# A nanobody against a PadR family regulator

The starting design was a nanobody set against a PadR family transcriptional regulator from Streptomyces sp. NBC_01455, with all three CDR loops and one face of its framework on the target. Structures and outcomes alike were computed, not measured: every effect described here rests on a prediction of the interface.

Target sequence: MTNIRLTKPTIAVLEALLAATAEAPAWGLSICRDADLGPGTVYPILDRLAERGWVTSREETGPHPGRPPRRFYELTGAGRQQVKSALQVRRTRRFGMGLAGGAS

Starting nanobody: QVQLVESGGRLVQTGGSLRLSCAASGDNLTSYFMGWFRQAPGKEREFVAAIIWKDGKIYYADSVAGRFTISRDNAKNTVALQMNSLKPEDTAIYYCAALAKDPSGRYSDYWGQGTQVTVSS

Computed backbone of the complex, before any changes:
Amino acid sequence: MTNIRLTKPTIAVLEALLAATAEAPAWGLSICRDADLGPGTVYPILDRLAERGWVTSREETGPHPGRPPRRFYELTGAGRQQVKSALQVRRTRRFGMGLAGGAS
Amino acid sequence: QVQLVESGGRLVQTGGSLRLSCAASGDNLTSYFMGWFRQAPGKEREFVAAIIWKDGKIYYADSVAGRFTISRDNAKNTVALQMNSLKPEDTAIYYCAALAKDPSGRYSDYWGQGTQVTVSS
Repeated sequence: MTNIRLTKPTIAVLEALLAATAEAPAWGLSICRDADLGPGTVYPILDRLAERGWVTSREETGPHPGRPPRRFYELTGAGRQQVKSALQVRRTRRFGMGLAGGAS
Repeated sequence: QVQLVESGGRLVQTGGSLRLSCAASGDNLTSYFMGWFRQAPGKEREFVAAIIWKDGKIYYADSVAGRFTISRDNAKNTVALQMNSLKPEDTAIYYCAALAKDPSGRYSDYWGQGTQVTVSS
């Protein structure tokens, strides 16, 4: 099932997730900053991505004095493949080198 | 060091109104945003409202849009949340939060201790 629309906000969130590393993991507010979007836009996108199995999350372990634990988000292995394929098809369709991918 | 202090949470009846305040302090604060999150018992913390400090853009969660109003006072470095038409599902601990640069120039999140809002039938 591939019915996630690649709106500009969704692409920005996906790019923030692609850039995250184990040493610099993405969490909700850092994604807002990196995508230049508000939490009212970012959190519903993360929920939809998680519902489709493209994203998973984990709660921060270890010390976090003076704040609640962060929730870290990352693309699943399947999600990374879907995102890279969808972005490649979108870029290829713009330049007339389309593949028969069927993604929007 | 940024410190956030919430105030104003209390028991109110359904349909009532309540105003929360959050004061932020700290030398050389460079905020990206300030706003409010809430956590009901047994649920994950959820976004409520925020102001992007640079341009004043305001965001609300769908569940509170039209009922809650966030505002800021730049001179006092405070944000407030006016909550109208309160419902029992608004019952939660409300946290003030900010995303701001620390002295090293990295963004970090800062949170208050929370203030309890209880909406009774």

Residues are numbered sequentially along each chain, not by an antibody scheme. The nanobody's CDR1 lay against the target's Leu29, Arg33, Asp36 and Pro39, while Tyr59 of CDR2 rested on the target's Gly38. CDR3 reached the target's Leu29, Arg33 and Arg70. Framework residues Phe37 and Phe47 covered a helical patch that included the target's Tyr43, and Glu44, Arg45 and Trp111 met the target's stretch from Arg67 to Arg71.

Each round made one or two replacements in the template, meaning the best design so far, and was judged against it.

## The loops around the target's Arg33

Round 1 made Trp53Leu in CDR2 and Tyr107Phe in CDR3. Trp53 had no steady contact with the target, whereas Tyr107 both packed against the target's Arg33 and hydrogen-bonded to it. The modelled interface was essentially unchanged, and the template stayed. Phe107 kept the packing without the hydrogen bond, Leu53 remained out of contact, and the binder's Ala50 now touched the target's Pro39. The ring at 107 seemed to matter more than its hydroxyl.

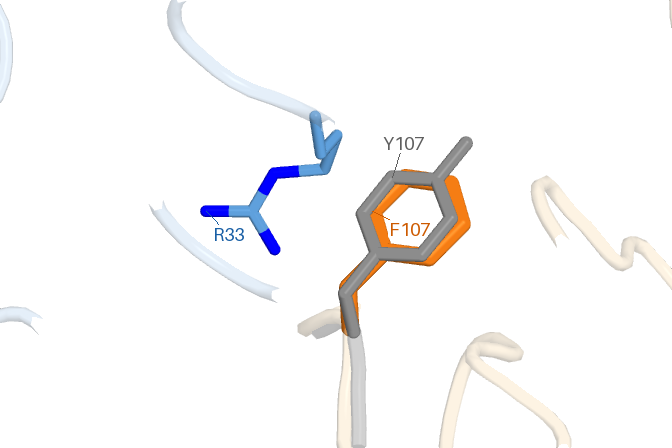
Tyr107Phe beside the target's Arg33, with the old side chain in gray, the new one in orange and target residues in blue. Each close-up shows one of several predicted models, with close polar atoms joined by dashes; the description keeps to bonds found in a majority of the models.

Round 2 brought Leu29Ser and Tyr32Trp, both in CDR1. The binder's Leu29 made no lasting contact; Tyr32 lay on the target's Arg33 and hydrogen-bonded to its Asp36. Together the replacements were predicted to improve binding, and this design became the template. Ser29 was also out of contact, but Trp32 spread across the target's Cys32, Arg33 and Asp36. Elsewhere, the binder's Leu99 gained the target's Trp27, and its Phe37 lost the target's Tyr43. The broader indole was a plausible cause, although this round could not separate the two replacements.

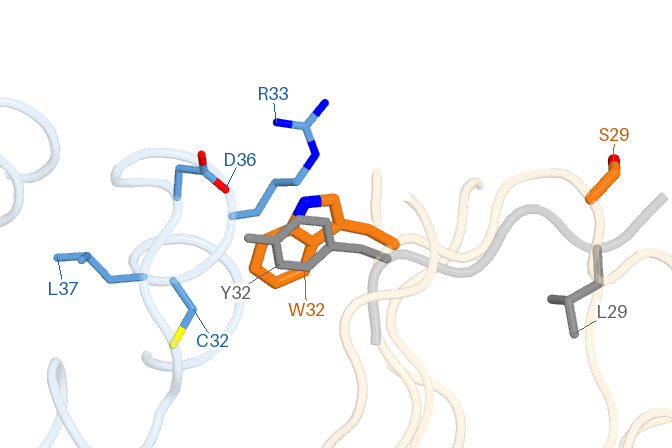
Tyr32Trp and Leu29Ser, with the target's Cys32, Arg33, Asp36 and Leu37.

In round 3, Ser108Phe replaced a CDR3 serine that, in the new template, hydrogen-bonded to the target's Arg70. The modelled interface deteriorated, and the replacement was dropped. Phe108 leaned on the target's Arg67 but had no way to form the hydrogen bond. A small polar group apparently served better here than added hydrophobic bulk.

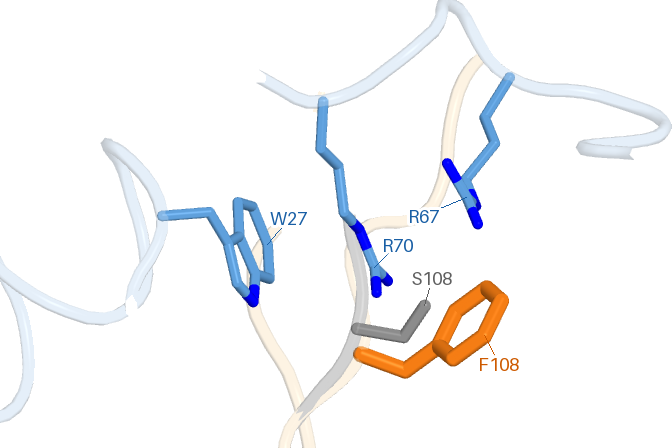
Ser108Phe near the target's Trp27, Arg67 and Arg70.

Round 4 paired Arg106Lys with Tyr107Phe. The binder's Arg106 had no stable partner, and Tyr107 by now only packed against the target's Arg33. Predicted binding stayed about level, so the template was kept. Lys106 found no partner either, and Phe107 lay on the same arginine, again suggesting that the hydroxyl was dispensable.

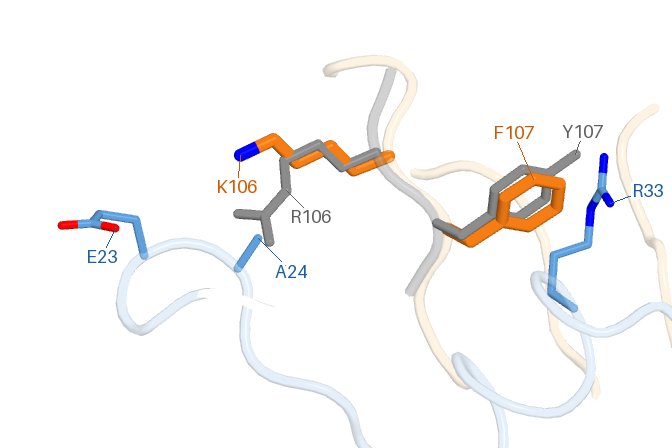
Tyr107Phe and Arg106Lys, with the target's Glu23, Ala24 and Arg33.

Round 5 combined Ser31Asp with Trp32Tyr in CDR1. Ser31 had no regular contact, while Trp32 covered the target's Cys32, Arg33 and Asp36. The pair was predicted to impair binding and was not carried forward. Asp31 made no steady contact. Tyr32 packed on the target's Cys32 and Arg33 and hydrogen-bonded to the backbone of its Cys32 and Leu37, and the binder's Phe37 and Phe47 picked up the target's Tyr43. These gains may not have made up for the smaller ring, though the new charge at 31 could also have contributed.

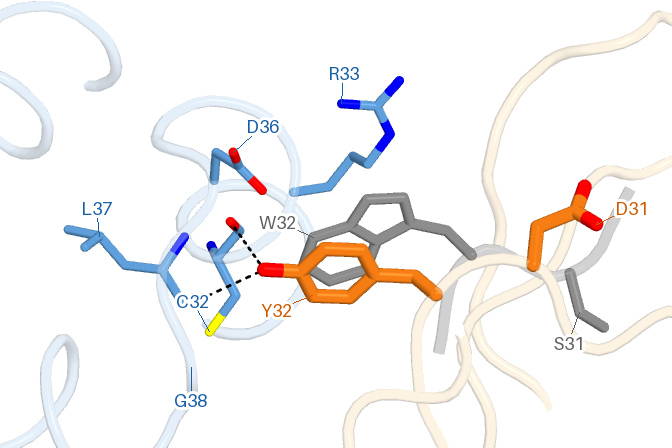
Trp32Tyr and Ser31Asp, with the target's Cys32, Arg33, Asp36, Leu37 and Gly38.

## The target's Trp27, Leu29 and their surroundings

Round 6 tested Phe33Trp alone. The binder's Phe33 sat against the target's Leu29 and Pro39. The modelled interface deteriorated sharply, and the template was retained. No reliable placement of the nanobody emerged, so there were no new contacts to read. The likeliest explanation was that this space could not accommodate an indole, even though the neighbouring position had accepted one.

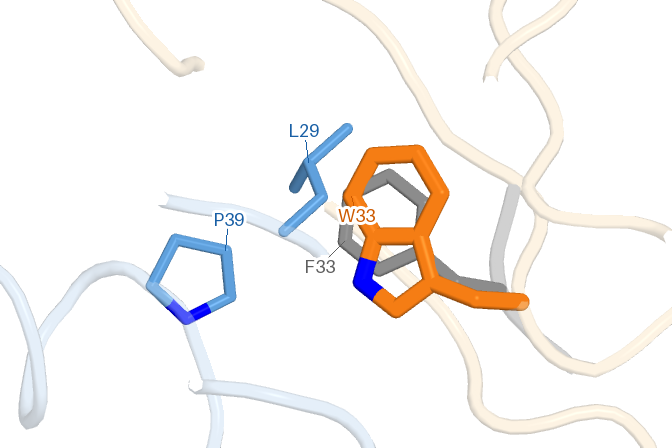
Phe33Trp beside the target's Leu29 and Pro39.

In round 7 the replacement was Asp109Asn in CDR3. Asp109 packed against the target's Trp27 and formed salt bridges with its Arg67 and Arg70. The change was predicted to impair binding severely and was discarded. The complex could no longer be modelled with confidence. Asparagine is nearly the same size and shape as aspartate but is neutral, which pointed to the negative charge as the feature needed between the two arginines.

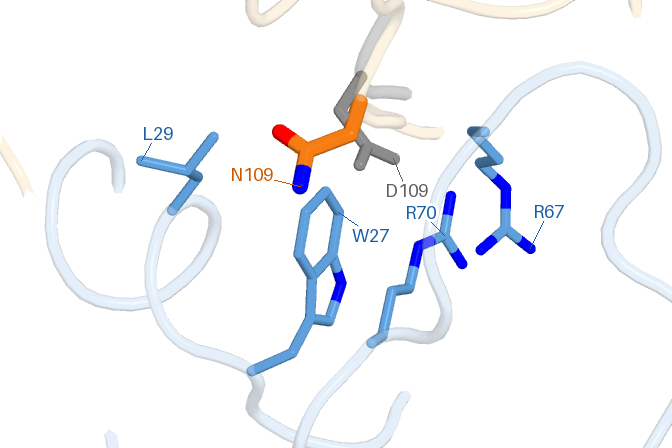
Asp109Asn among the target's Trp27, Leu29, Arg67 and Arg70.

Round 8 made Leu99Ile and Arg106Gln in CDR3. Leu99 touched the target's Trp27, Leu29 and Arg33, whereas Arg106 had no steady contact. A large deterioration of the modelled interface followed, and neither replacement was kept. Ile99 reached only the target's Leu29, and Gln106 had no partner. Isoleucine branches closer to the backbone than leucine and may have fitted this surface poorly, although the charge lost at 106 could not be excluded as a cause.

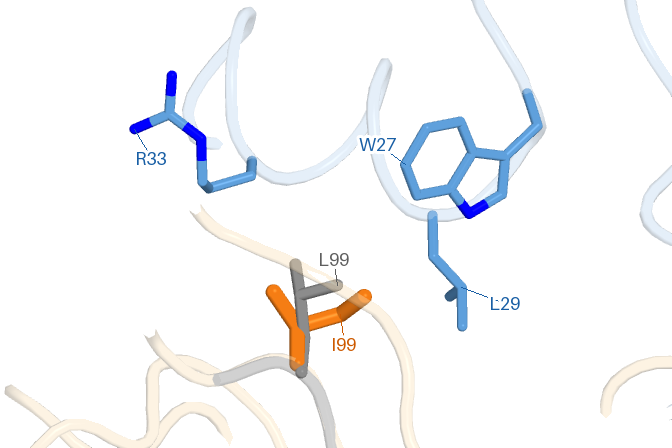
Leu99Ile with the target's Trp27, Leu29 and Arg33.

Round 9 returned to CDR1 with Trp32Ile, replacing the ring that lay over the target's Cys32, Arg33 and Asp36. Predicted binding weakened, and Trp32 stayed in the template. Ile32 touched only the target's Arg33, while the binder's Phe37 and Phe47 again gained the target's Tyr43. This single replacement showed that hydrophobic character alone was not enough. Read with rounds 2 and 5, it suggested that the site favored a wide, flat surface.

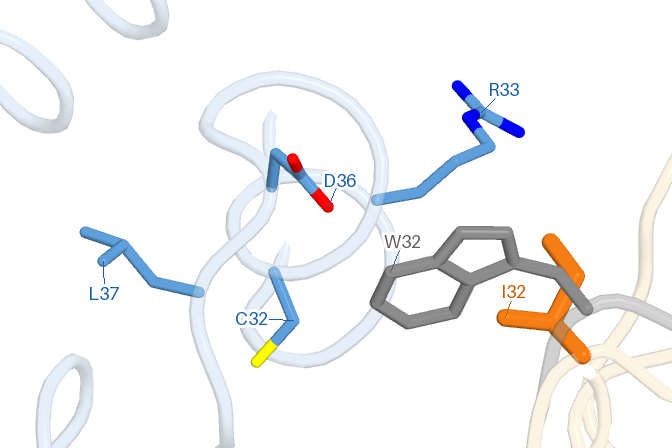
Trp32Ile with the target's Cys32, Arg33, Asp36 and Leu37.

Round 10 introduced Tyr59Lys in CDR2 and Leu99Glu in CDR3. Tyr59 rested on the target's Gly38, and Leu99 on its Trp27, Leu29 and Arg33. The pair was predicted to impair binding greatly and was set aside. The nanobody had no dependable position on the target. Both replacements put a charge where an uncharged side chain had been packing, so either or both could have been responsible.

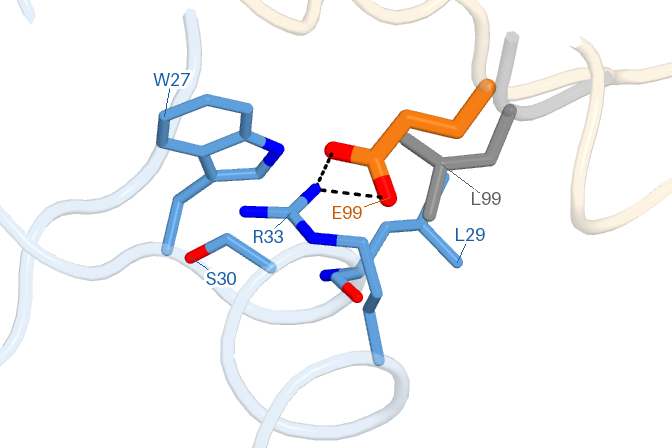
Leu99Glu near the target's Trp27, Leu29, Ser30 and Arg33.

## The target's Asp36 and the helix before it

Round 11 made Ile52Arg at a CDR2 position that had no consistent contact with the target. The modelled interface improved, and the variant became the template. Arg52 formed a salt bridge with the target's Asp36. Its long, positively charged side chain evidently reached an acidic group that isoleucine could not use.

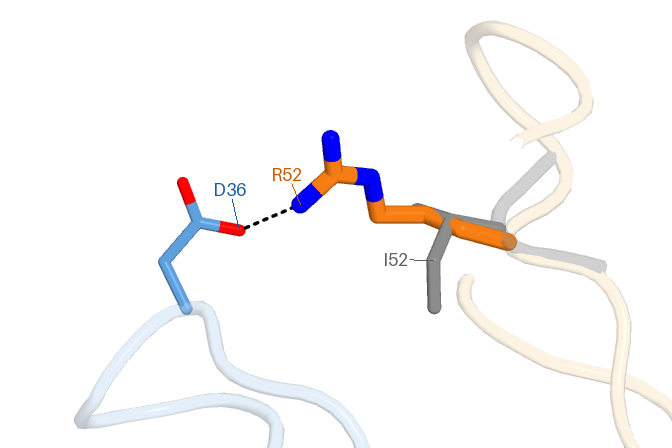
Ile52Arg and the target's Asp36.

Round 12 joined Leu99Gln with Tyr107Asp. Leu99 packed against the target's Trp27, Leu29 and Arg33, and Tyr107 against the same arginine. Predicted binding fell steeply, leaving the template as it was. No trustworthy arrangement of the complex was obtained. An aspartate near an arginine can look attractive, but these replacements together removed much of the nonpolar cover from this patch. That was the probable cost, though it could not be divided between them.

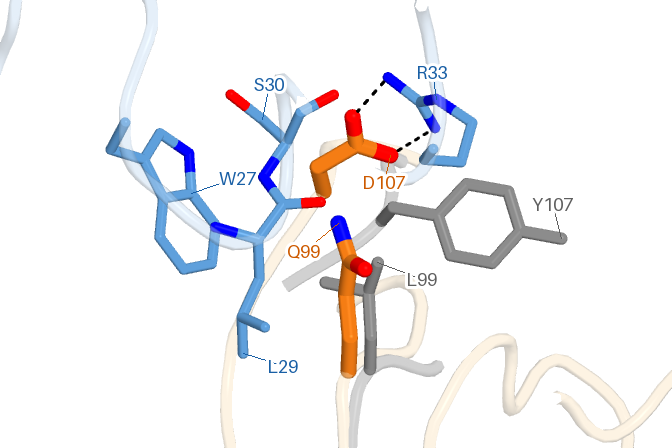
Leu99Gln and Tyr107Asp, with the target's Trp27, Leu29, Ser30 and Arg33.

In round 13, Asp55Arg reversed the charge of a CDR2 residue with no steady target contact. The replacement was predicted to improve binding and entered the template. Arg55 only grazed the target's Asp36, a contact too slight to explain much by itself. The benefit may have been electrostatic, since a negative charge near that aspartate had given way to a positive one.

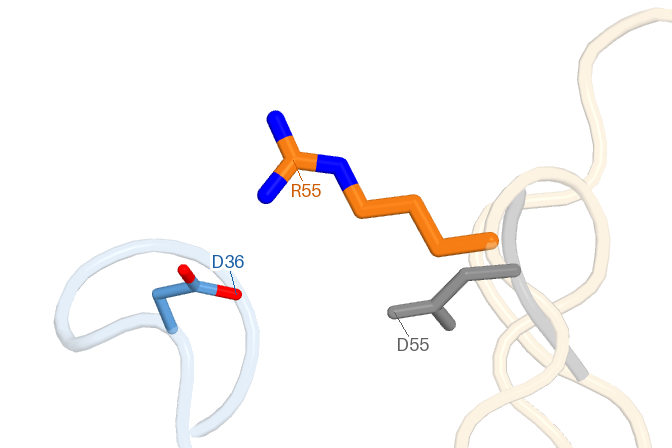
Asp55Arg and the target's Asp36.

## Around the target's Arg70 and Pro39

Round 14 made Ile58Leu in CDR2 and Ser108Thr in CDR3. Ile58 had no persistent contact, and Ser108 hydrogen-bonded to the target's Arg70. The modelled interface held about steady, and the template did not change. Leu58 stayed out of contact, while Thr108 preserved the hydrogen bond. Set beside the phenylalanine of round 3, this suggested that position 108 suited a small side chain with a hydroxyl.

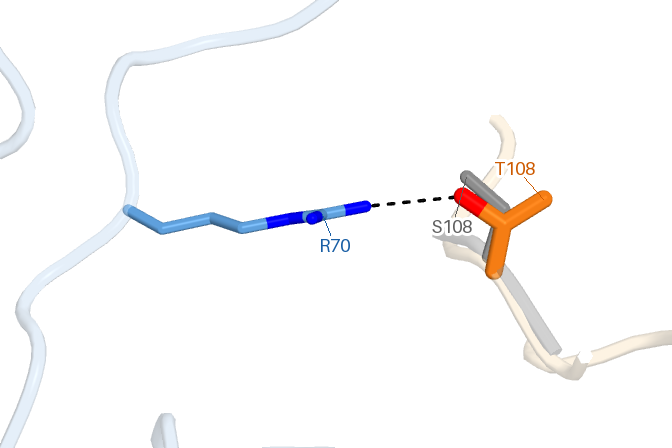
Ser108Thr beside the target's Arg70.

Round 15 tested Met34Ile, at a CDR1 residue that did not regularly touch the target. It made little difference to predicted binding and was not adopted. Ile34 made no contact either, although the binder's neighbouring Phe33 lost its packing on the target's Pro39, with no evident net cost.

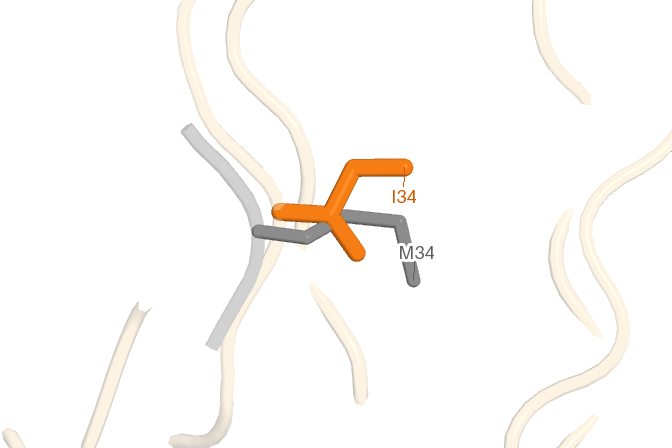
Met34Ile, with no target residue close enough to be drawn.

Round 16 combined Asn28Thr and Phe33Leu in CDR1. Asn28 had no steady contact, and Phe33 lay against the target's Leu29 and Pro39. The modelled interface improved, and both replacements were carried forward. Thr28 stayed out of contact, Leu33 packed only on the target's Pro39, and the binder's Tyr59 gained that proline too. A smaller residue at 33 may have let the surfaces settle together, consistent with the predicted cost of tryptophan there. The contacts alone did not settle this, and a contribution from Thr28 remained possible.

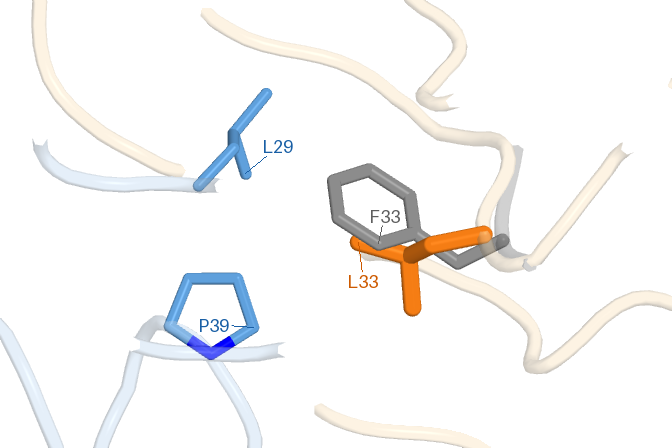
Phe33Leu beside the target's Leu29 and Pro39.

## What the target asked of a binder

The best design overall came from round 16 and carried Asn28Thr, Leu29Ser, Tyr32Trp, Phe33Leu, Ile52Arg and Asp55Arg. It was predicted to bind far better than the starting design, with a confidently modelled interface in which both Arg52 and Arg55 formed salt bridges to the target's Asp36.

Final nanobody: QVQLVESGGRLVQTGGSLRLSCAASGDTSTSWLMGWFRQAPGKEREFVAAIRWKRGKIYYADSVAGRFTISRDNAKNTVALQMNSLKPEDTAIYYCAALAKDPSGRYSDYWGQGTQVTVSS

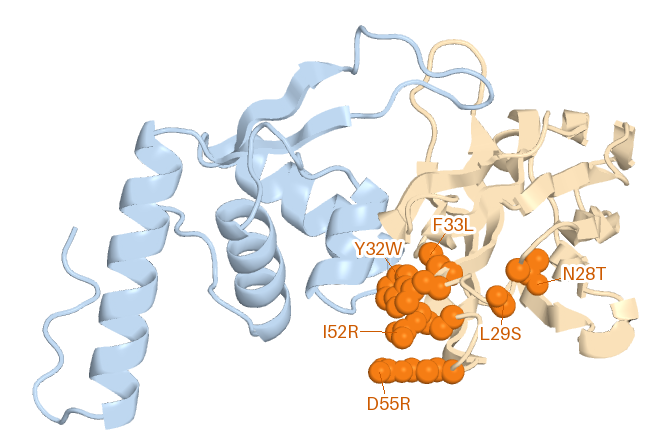
The whole final complex, with the target in pale blue, the binder in pale orange and side chains that differ from the start as orange spheres.

The predictions favored matching the target's charges at two places: arginines at binder positions 52 and 55 facing its Asp36, and an aspartate at 109 between its Arg67 and Arg70. Next to that aspartate, serine or threonine at 108 supplied a hydrogen bond to the target's Arg70.

Elsewhere they favored well-fitted packing. This meant tryptophan at binder position 32 over the target's Cys32 and Arg33, leucine at 99 against its Trp27, Leu29 and Arg33, and tyrosine or phenylalanine at 107 on that same arginine. The binder's Leu33 and Tyr59 shared the target's Pro39. Framework residues Phe37, Phe47, Arg45 and Trp111 completed the interface around the target's Tyr43 and Pro68, but were never varied.

The predictions argued against neutralizing binder position 109, placing a bulky ring at 108, enlarging 33 to tryptophan or shrinking 32. Every design that gave up Leu99 also fared far worse, including those with a charge at 59 or 107. Each of these carried two replacements, so the safest reading was to keep all three packing positions uncharged and to leave the leucine in place.